# Substitutions in a nanobody designed against chorismate mutase

Target, chorismate mutase: MSKLRGVRGATTVTLNEKSEILTATAELLREMVRKNGIETDDIASAIITMTEDLDAVFPAQAAREFLKWEHVPLMCAKEISVEGSLKCCIRVMLHINTDKSPHEIQHIFQREAVRLRPDLVKE

Starting nanobody, numbered sequentially along the chain: QVQLQESGGGLVQAGGSLRLSCAASGRTLSIYATGWYRQAPGKERELVATIFSDGDTMYADSVRGRFTIARDNAKNTVYLQMNSLNPEDTAVYYCNARPERGGILLSESYWGQGTQVTVSS

In silico complex, binder last:
């Protein structure tokens, strides 16, 4: 039975530049979709945040430009500033309709955001 | 670490075609996501296309249907076939590779030196 689930993702950039932000966001969204078998029509909403040090472009533009998310409701927001938190960070919350149980959802962490889940990048 | 060398740029008339090559040494590109970026004078560098380690691809909307990215593992080379070129495609094209571990893109990246593509009207 299909249910609504949240899928989290995070990535980073090195520079506050349009190309960097759009590339990193597109890569993250693609991987979130691929790893969870998500069809675009099953995405109920997407929320994309950036830390305050990023403002060169709306990251949601990546979804339209690279993934062709024409009808997915998208919202961009500023991430809250906490001392010591990861800088230059882009976070995504997807809400999807899926048959997967909560433990079957794969949350995606790329680039320096793998520090949020060191258990996923073992040496 | 991987070292990248682009080639295949040049001058071409609008409507024409070029094939860019990104030859790699040091490491096999099969464990990298390899992308082509371009930068026109006075503009920011932008992603054009990426081929991931599993062979999946991603394209900017501005080049979809005209450009094709492909990897030849035997030659350790990634190609960008550019068809139906227009003057707005004029730029320096850069190859970039980023390692993947367990399907996770890492923060390291390696750049080539770039190859000029000029499309005359």
């Amino acid at each position: 039975m299909s249910k609504l689930r949240g899928v989290r993702g995070a990535t980073t950039v090195t520079l506050n530049e349009k190309s960097e932000i759009l590339t990193a966001t597109a890569e993250l969204l693609r991987e979130m979709v691929r790893k969870n078998g998500i069809e675009t029509d099953d995405i109920a909403s997407a929320i994309i945040t950036m830390t305050e040090d990023l403002d060169a472009v709306f990251p949601a533009q990546a979804a339209r430009e690279f993934l062709k998310w024409e009808h997915v409701p998208l919202m961009c927001a500023k991430e809250i500033s906490v001392e010591g938190s990861l800088k230059c960070c882009i976070r995504v919350m997807l809400h999807i309709n899926t048959d997967k149980s909560p433990h079957e959802i794969q949350h995606i962490f790329q680039r320096e955001a793998v520090r949020l889940r060191p258990d996923l990048v073992k040496e | 670490q991987v070292q990248l060398q682009e080639s295949g740029g040049g001058l071409v008339q609008a409507g024409g075609s070029l094939r860019l090559s990104c030859a790699a040494s040091g490491r096999t590109l099969s464990i990298y996501a390899t992308g082509w970026y371009r930068q026109a004078p006075g503009k920011e560098r932008e992603l054009v296309a990426t081929i991931f380690s599993d062979g999946d691809t991603m394209y900017a909307d501005s080049v979809r249907g005209r450009f094709t990215i492909a990897r030849d593992n035997a030659k350790n080379t990634v190609y960008l076939q550019m068809n139906s070129l227009n003057p707005e495609d004029t730029a320096v094209y850069y190859c970039n590779a980023r390692p993947e571990r367990g399907g996770i893109l890492l923060s390291e990246s390696y750049w080539g030196q770039g190859t000029q593509v000029t499309v005359s009207s």

Every structure and every verdict on binding here comes from computational prediction, not from measurement.

## Asp56Glu+Ser107Asp

In the starting nanobody, Asp56 of CDR2 forms a salt bridge with target Arg30, while Ser107 of CDR3 rests against target Arg111 and Glu112 and hydrogen-bonds to the latter. The double substitution is predicted to be severely damaging, so the starting design remains the running best. No reliable binding mode emerges. Asp107 may be repelled by target Glu112, although the longer acid at binder position 56 could also contribute.

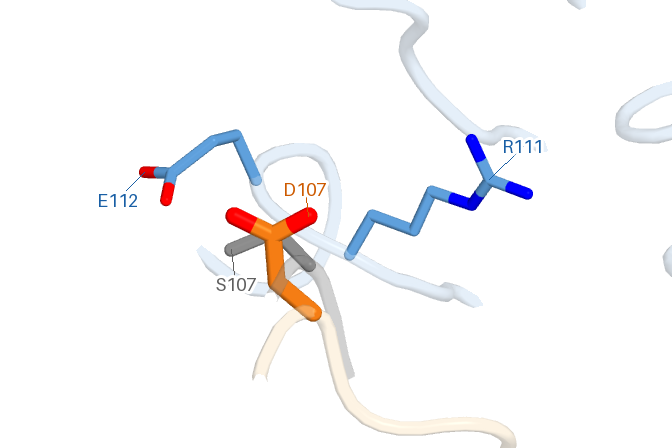
Ser107Asp is shown with the old side chain in gray, the new one in orange, and target Arg111 and Glu112 in blue. Each close-up shows one of several predicted models, with close polar atoms joined by dashes; the description keeps to bonds found in a majority of the models.

## Leu105Val+Ser109Ala

In CDR3, Leu105 lies against target Glu27 and Gln110 and shares a backbone hydrogen bond with target Arg111, whereas Ser109 has no persistent contact. This mutant is predicted to be advantageous and becomes the running best. Val105 keeps the backbone bond but gives up the packing, Ala109 stays unengaged, and framework Tyr37 gains a hydrogen bond to target Thr23. The β-branched valine may favor an extended backbone, but neither substitution can be credited alone.

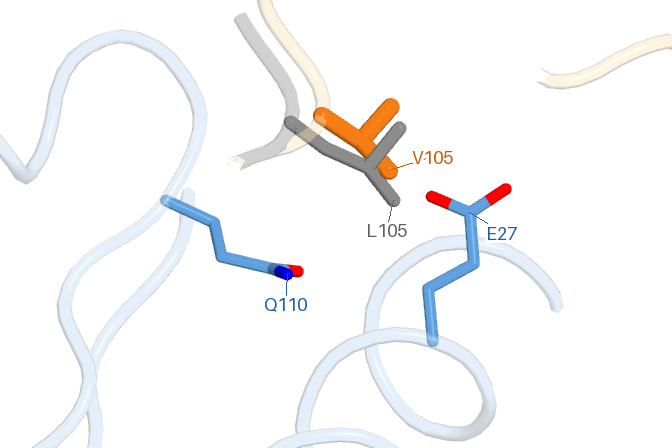
Leu105Val is shown with target Glu27 and Gln110.

## Ser107Thr

This substitution adds a methyl group to binder Ser107, which fits against target Arg111 and hydrogen-bonds to target Glu112. It is predicted to be damaging and is not kept. Thr107 only grazes these residues, the hydrogen bond disappears, and binder Arg98 stops packing against target Arg111. Because the hydroxyl is conserved, the likely difficulty is the room that the branched side chain needs.

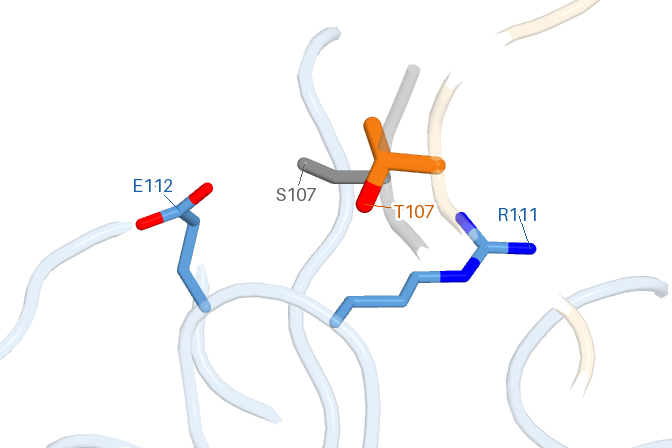
Ser107Thr appears beside target Arg111 and Glu112.

## Gly102Ala+Gly103Met

Both CDR3 glycines make only glancing contacts, Gly102 with target Lys35 and Gly103 with target Glu31, Arg34 and Gln110. Replacing them is predicted to be highly damaging, and both are retained. The mutant cannot be placed on the target with confidence. Glycine permits backbone angles that other residues disfavor, so the added side chains may distort the loop.

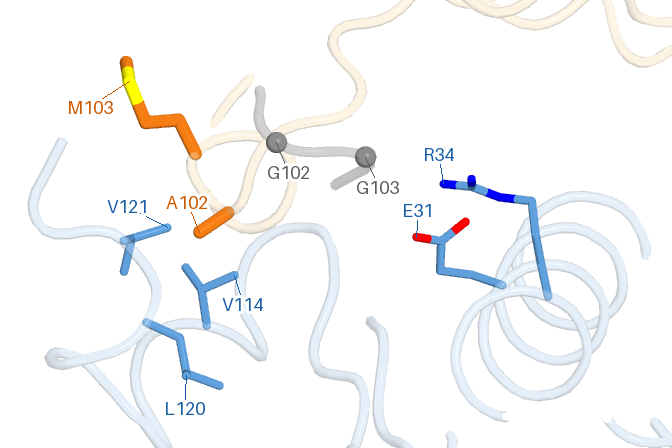
Gly102Ala+Gly103Met is overlaid on the earlier pose, with target Glu31, Arg34, Val114, Leu120 and Val121.

## Asp56Glu+Met58Asp

In CDR2, Asp56 pairs with target Arg30, and Met58 lies across target Ala26 and Arg30. The mutant is predicted to be strongly damaging, leaving the running best unchanged. It yields no trustworthy complex. Although another acid near an arginine might seem attractive, Asp58 would replace nonpolar packing with a charge that is costly to bury. The effect of Asp56Glu is again not isolated.

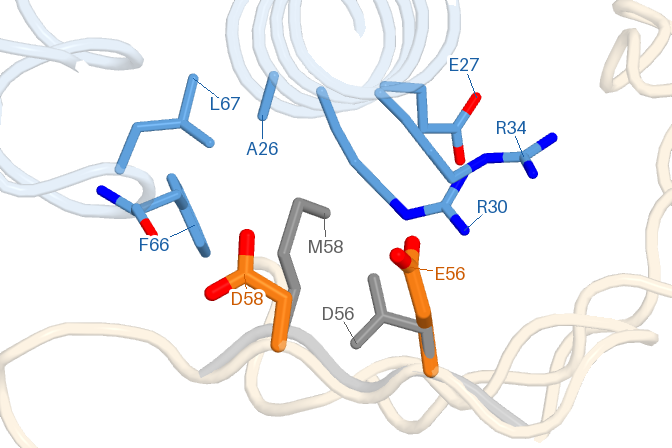
Asp56Glu+Met58Asp is superimposed on the earlier pose, with target residues including Ala26, Arg30 and Phe66.

## Arg98Ala+Arg101Lys

Arg98 of CDR3 contacts target Arg111 despite their shared charge, and binder Arg101 rests on target Glu123. Predicted to be severely damaging, the pair is discarded. Its binding geometry is uncertain. Alanine removes both reach and charge, and lysine lacks arginine's flat guanidinium group; either loss could matter.

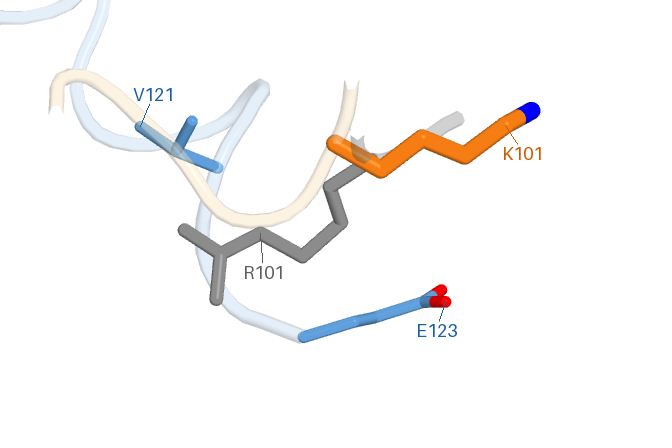
Arg101Lys is overlaid on the earlier pose, with target Val121 and Glu123.

## Phe52Tyr+Val105Tyr

The ring of CDR2 Phe52 covers target Glu27 and Arg30 on a helix, while binder Val105 bonds to the backbone of target Arg111. Tyrosine at both sites is predicted to be highly damaging, so neither is adopted. No credible pose results. The added hydroxyl at position 52 may be hard to accommodate, or a large ring at 105 may disturb the backbone pairing.

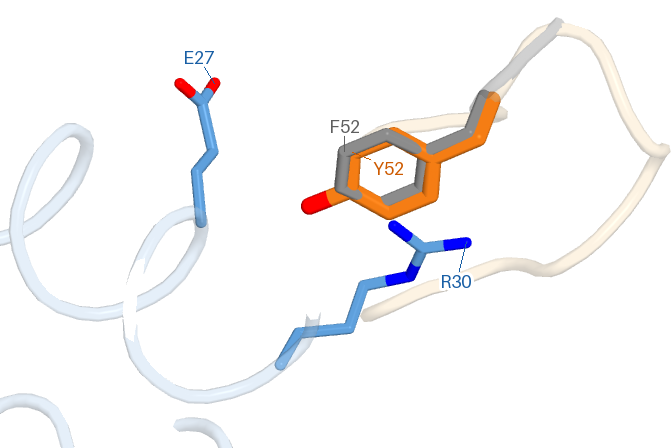
Phe52Tyr is laid onto the earlier pose, with target Glu27 and Arg30.

## Ser107Leu+Ala109His

Binder Ser107 touches target Arg111 and hydrogen-bonds to target Glu112, while binder Ala109 has no lasting partner. This combination is predicted to be strongly damaging and is dropped. The modelled complex is too uncertain to assign contacts. Leucine is bulkier than serine and has no hydroxyl, which fits the crowding inferred for threonine, though the histidine may share responsibility.

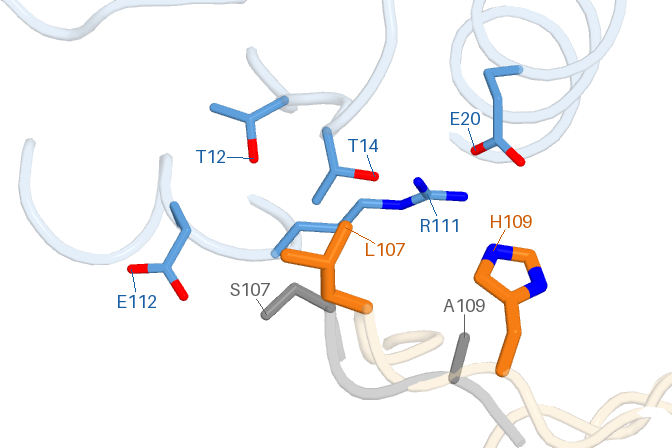
Ser107Leu+Ala109His is shown with target Thr12, Thr14, Glu20, Arg111 and Glu112.

## Arg101Tyr+Gly102Phe

Within CDR3, Arg101 contacts target Glu123 and Gly102 brushes target Lys35. The two aromatic substitutions together are predicted to be severely damaging, and the running best stands. The nanobody finds no well-defined placement. Plausible causes are the loss of positive charge beside a glutamate and the loss of glycine's flexibility.

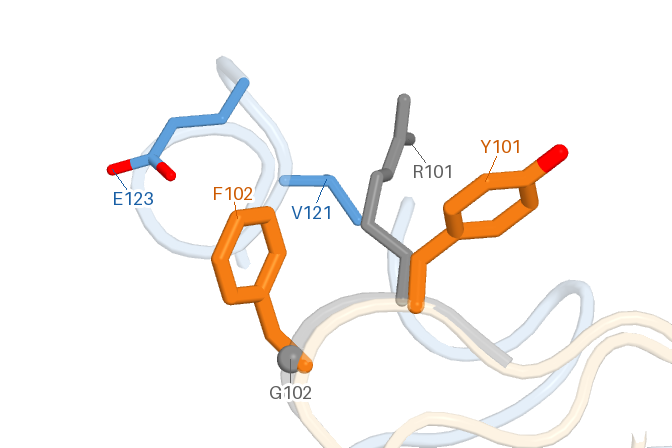
Arg101Tyr+Gly102Phe is superimposed on the earlier pose, with target Val121 and Glu123.

## Phe52Tyr+Arg98Lys

Binder Phe52 sits on target Glu27 and Arg30, and binder Arg98 leans against target Arg111. The mutant is predicted to be highly damaging and is not carried forward. Although both substitutions are conservative, no dependable binding mode remains. Phe52Tyr now appears in two unfavorable pairs, which casts suspicion on its hydroxyl, but losing the guanidinium of Arg98 could also explain this result.

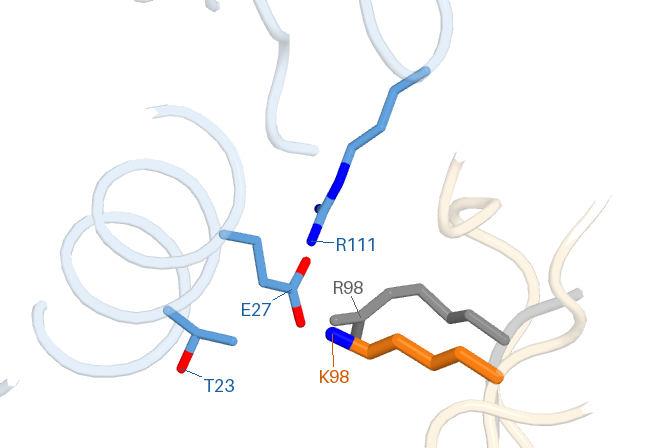
Arg98Lys appears with target Thr23, Glu27 and Arg111.

## Met58Gly+Tyr59Phe

In CDR2, Met58 packs against target Ala26 and Arg30, while Tyr59 only skims target Glu65 and Phe66. Changing both is predicted to be strongly damaging, so the running best is retained. New contacts cannot be assigned reliably. Glycine, like aspartate before it, would remove the methionine's nonpolar surface, a likelier cause than the lost tyrosine hydroxyl, though the two are not separated.

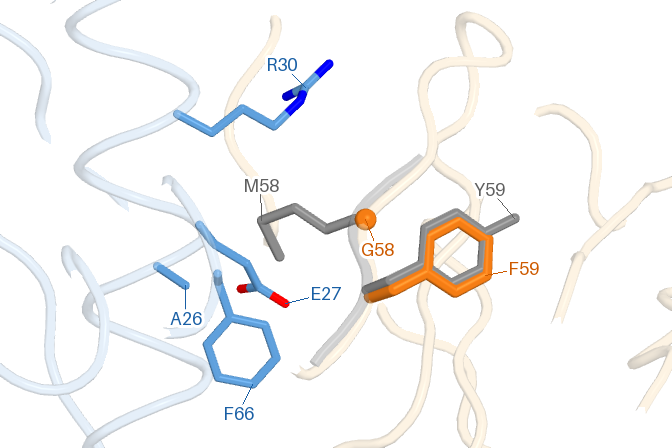
Met58Gly+Tyr59Phe is overlaid on the earlier pose, with target Ala26, Glu27, Arg30 and Phe66.

## Leu106Ala+Glu108Ala

In CDR3, Leu106 makes marginal contact with target Arg111, and Glu108 has no consistent contact. The mutant is predicted to be strongly advantageous and becomes the running best. The alanines add no contacts themselves, but binder Gly102 and Gly103 gain backbone hydrogen bonds to target Lys35 and Gln110, respectively. Removing bulk, negative charge or both may let the loop settle more closely onto the target.

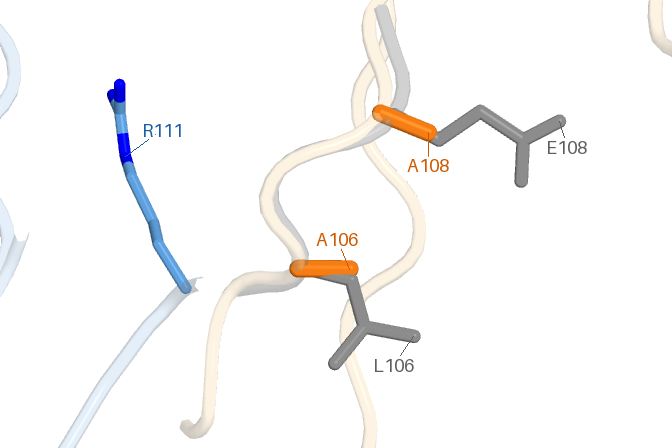
Leu106Ala+Glu108Ala is shown with target Arg111.

## Tyr59Val

Tyr59 of CDR2 lightly touches target Glu65 and Phe66. Valine is predicted to be tolerated, with essentially no change, and the running best keeps its tyrosine. Val59 makes the same faint contacts. Elsewhere, binder Tyr37 gains packing against target Ser19, and binder Glu46 no longer lies close to the like-charged target Glu65. The ring at position 59 appears to contribute little to the interface.

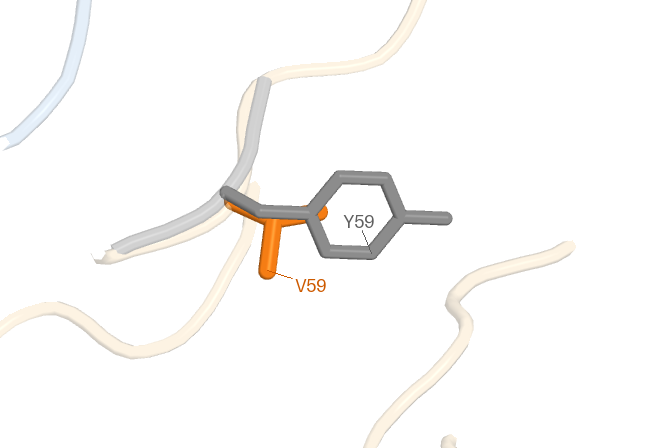
Tyr59Val is shown with no target residue close enough to draw.

## Gly103Val+Val105Phe

The backbone of binder Gly103 hydrogen-bonds to target Gln110. Binder Val105 now packs against target Glu27 and Gln110 while keeping its backbone bond to target Arg111. Enlarging both residues is predicted to be severely damaging, and the mutant is set aside. Neither new residue holds a stable contact. Binder Gly102 and Asp61 lose their backbone bonds to target Lys35 and Glu65, and binder Arg98 switches its salt bridge from target Glu20 to Glu27. The extra bulk probably displaces CDR3 and shifts the whole nanobody.

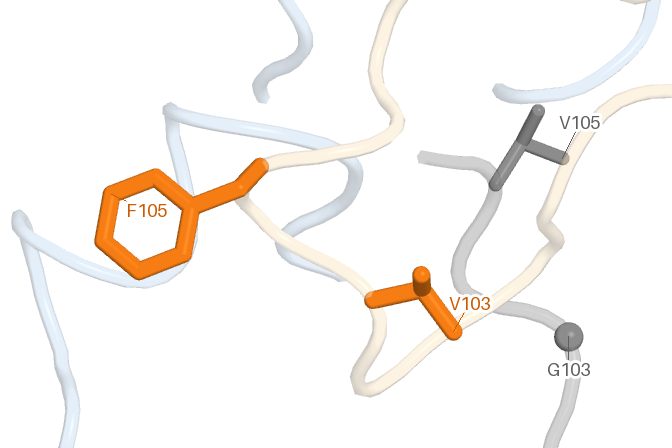
Gly103Val+Val105Phe is shown with the old binder laid onto the new pose and no target residue near enough to draw.

## Gly102Ile

Gly102 of CDR3 makes a backbone hydrogen bond to target Lys35. Isoleucine here is predicted to be highly damaging, so glycine stays. Ile102 packs against target Val114 instead, but the backbone bonds from binder Gly103 to target Gln110 and from binder Asp61 to target Glu65 are also lost. This single substitution suggests that the loop shape allowed by glycine is worth more than a new hydrophobic contact, consistent with the earlier mutants containing Ala102 or Phe102.

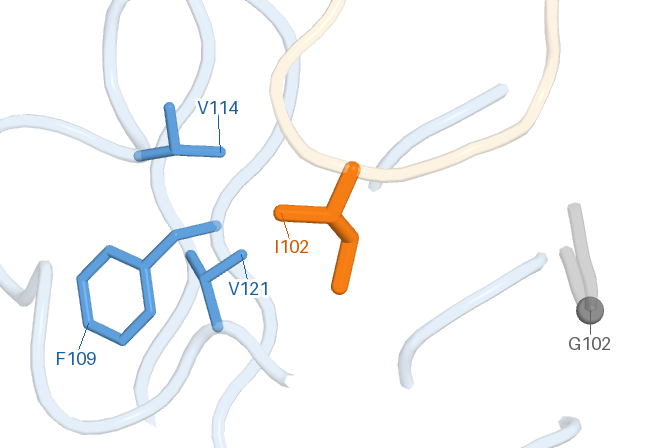
Gly102Ile is shown with target Phe109, Val114 and Val121, the old binder laid onto the new pose.

## Leu29Ser

Leu29 lies in CDR1 and has no sustained contact with the target. Serine is predicted to be advantageous, and this mutant becomes the running best. Ser29 is equally unengaged, but nearby binder Tyr32 now packs against target Glu27 and hydrogen-bonds to target Glu31, and binder Tyr37 meets target Ser19. Binder Glu46 also loses its close approach to the like-charged target Glu65. In exchange, binder Asp54 loses its salt bridge to target Arg34, and binder Asp61 its backbone-to-backbone bond with target Glu65. The benefit is presumably indirect, perhaps through a rearrangement of CDR1.

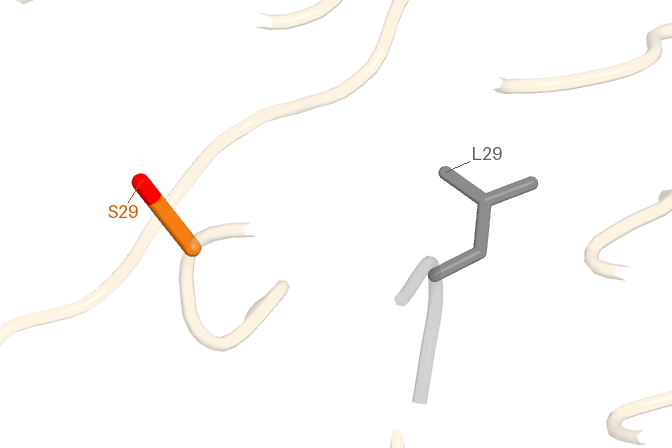
Leu29Ser is shown with the old binder laid onto the new pose and no target residue within drawing range.

## Val105Gln

Binder Val105 rests against target Gln110 and Arg111 and pairs with the latter's backbone. Glutamine is predicted to be damaging, and valine is kept. Gln105 preserves these interactions and adds hydrogen bonds to target Glu27 and Arg111, so the contacts do not explain the result. The cost of desolvating and ordering a flexible polar side chain may outweigh its new bonds.

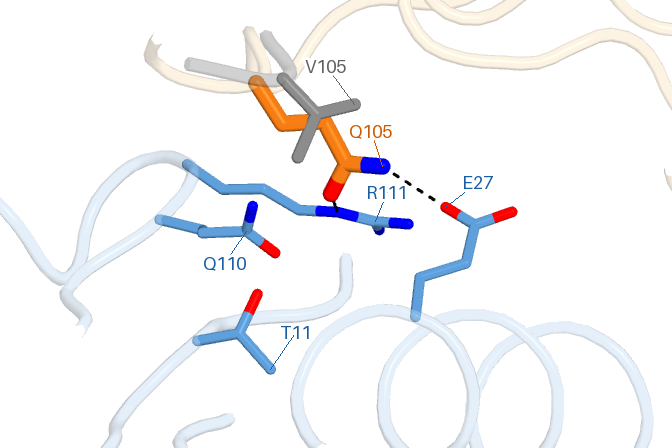
Val105Gln appears with target Thr11, Glu27, Gln110 and Arg111.

## Leu29Ser+Leu105Val+Leu106Ala+Glu108Ala+Ser109Ala

The best design overall carries these five substitutions. Together they are predicted to be strongly advantageous relative to the start, and the interface is modelled with confidence.

Final nanobody: QVQLQESGGGLVQAGGSLRLSCAASGRTSSIYATGWYRQAPGKERELVATIFSDGDTMYADSVRGRFTIARDNAKNTVYLQMNSLNPEDTAVYYCNARPERGGIVASAAYWGQGTQVTVSS

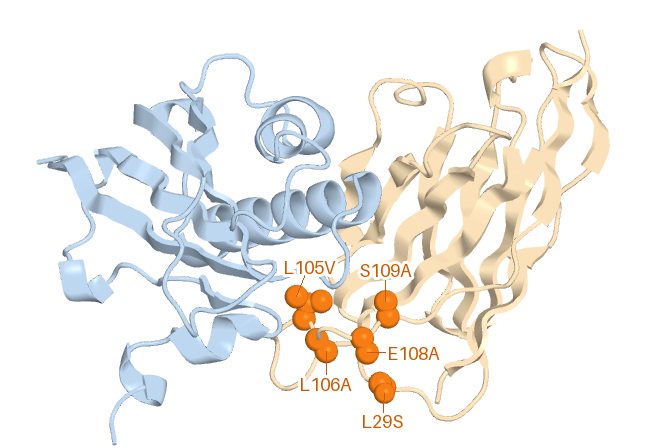
The final complex shows the target in pale blue and the binder in pale orange, with side chains that differ from the start as orange spheres.

Against the target's helices, the predictions favor nonpolar packing bordered by polar partners. Binder Phe52 supplies a ring over target Glu27 and Arg30, and binder Met58 a long hydrophobic chain among target Ala26, Arg30, Phe66 and Leu67. Framework Leu47 and Ala60 also cover target Phe66. Binder Asp54 and Asp56 offer acids to target Arg30, while binder Arg45, Asp61 and Arg98 form salt bridges with target Glu17, Lys68 and Glu27, respectively. Binder Tyr32 and Tyr37 hydrogen-bond to target Glu31 and Thr23. These preferences rest on modelled contacts and, at some positions, paired substitutions.

Along target Gln110 to Glu112, the predictions favor a CDR3 with compact side chains: glycines at binder positions 102 and 103, valine with its backbone bond at 105, a small hydrogen-bonding serine at 107, and alanines at 106, 108 and 109. They disfavor enlarging the glycines or Ser107, and mutants that put an aromatic residue or glutamine at 105 or replace Phe52, Met58 or Arg98 also fare poorly. Every retained substitution shrinks a side chain, mostly at positions with little direct contact, which suggests that this target is best served by preserving the central contacts and trimming the bulk around them.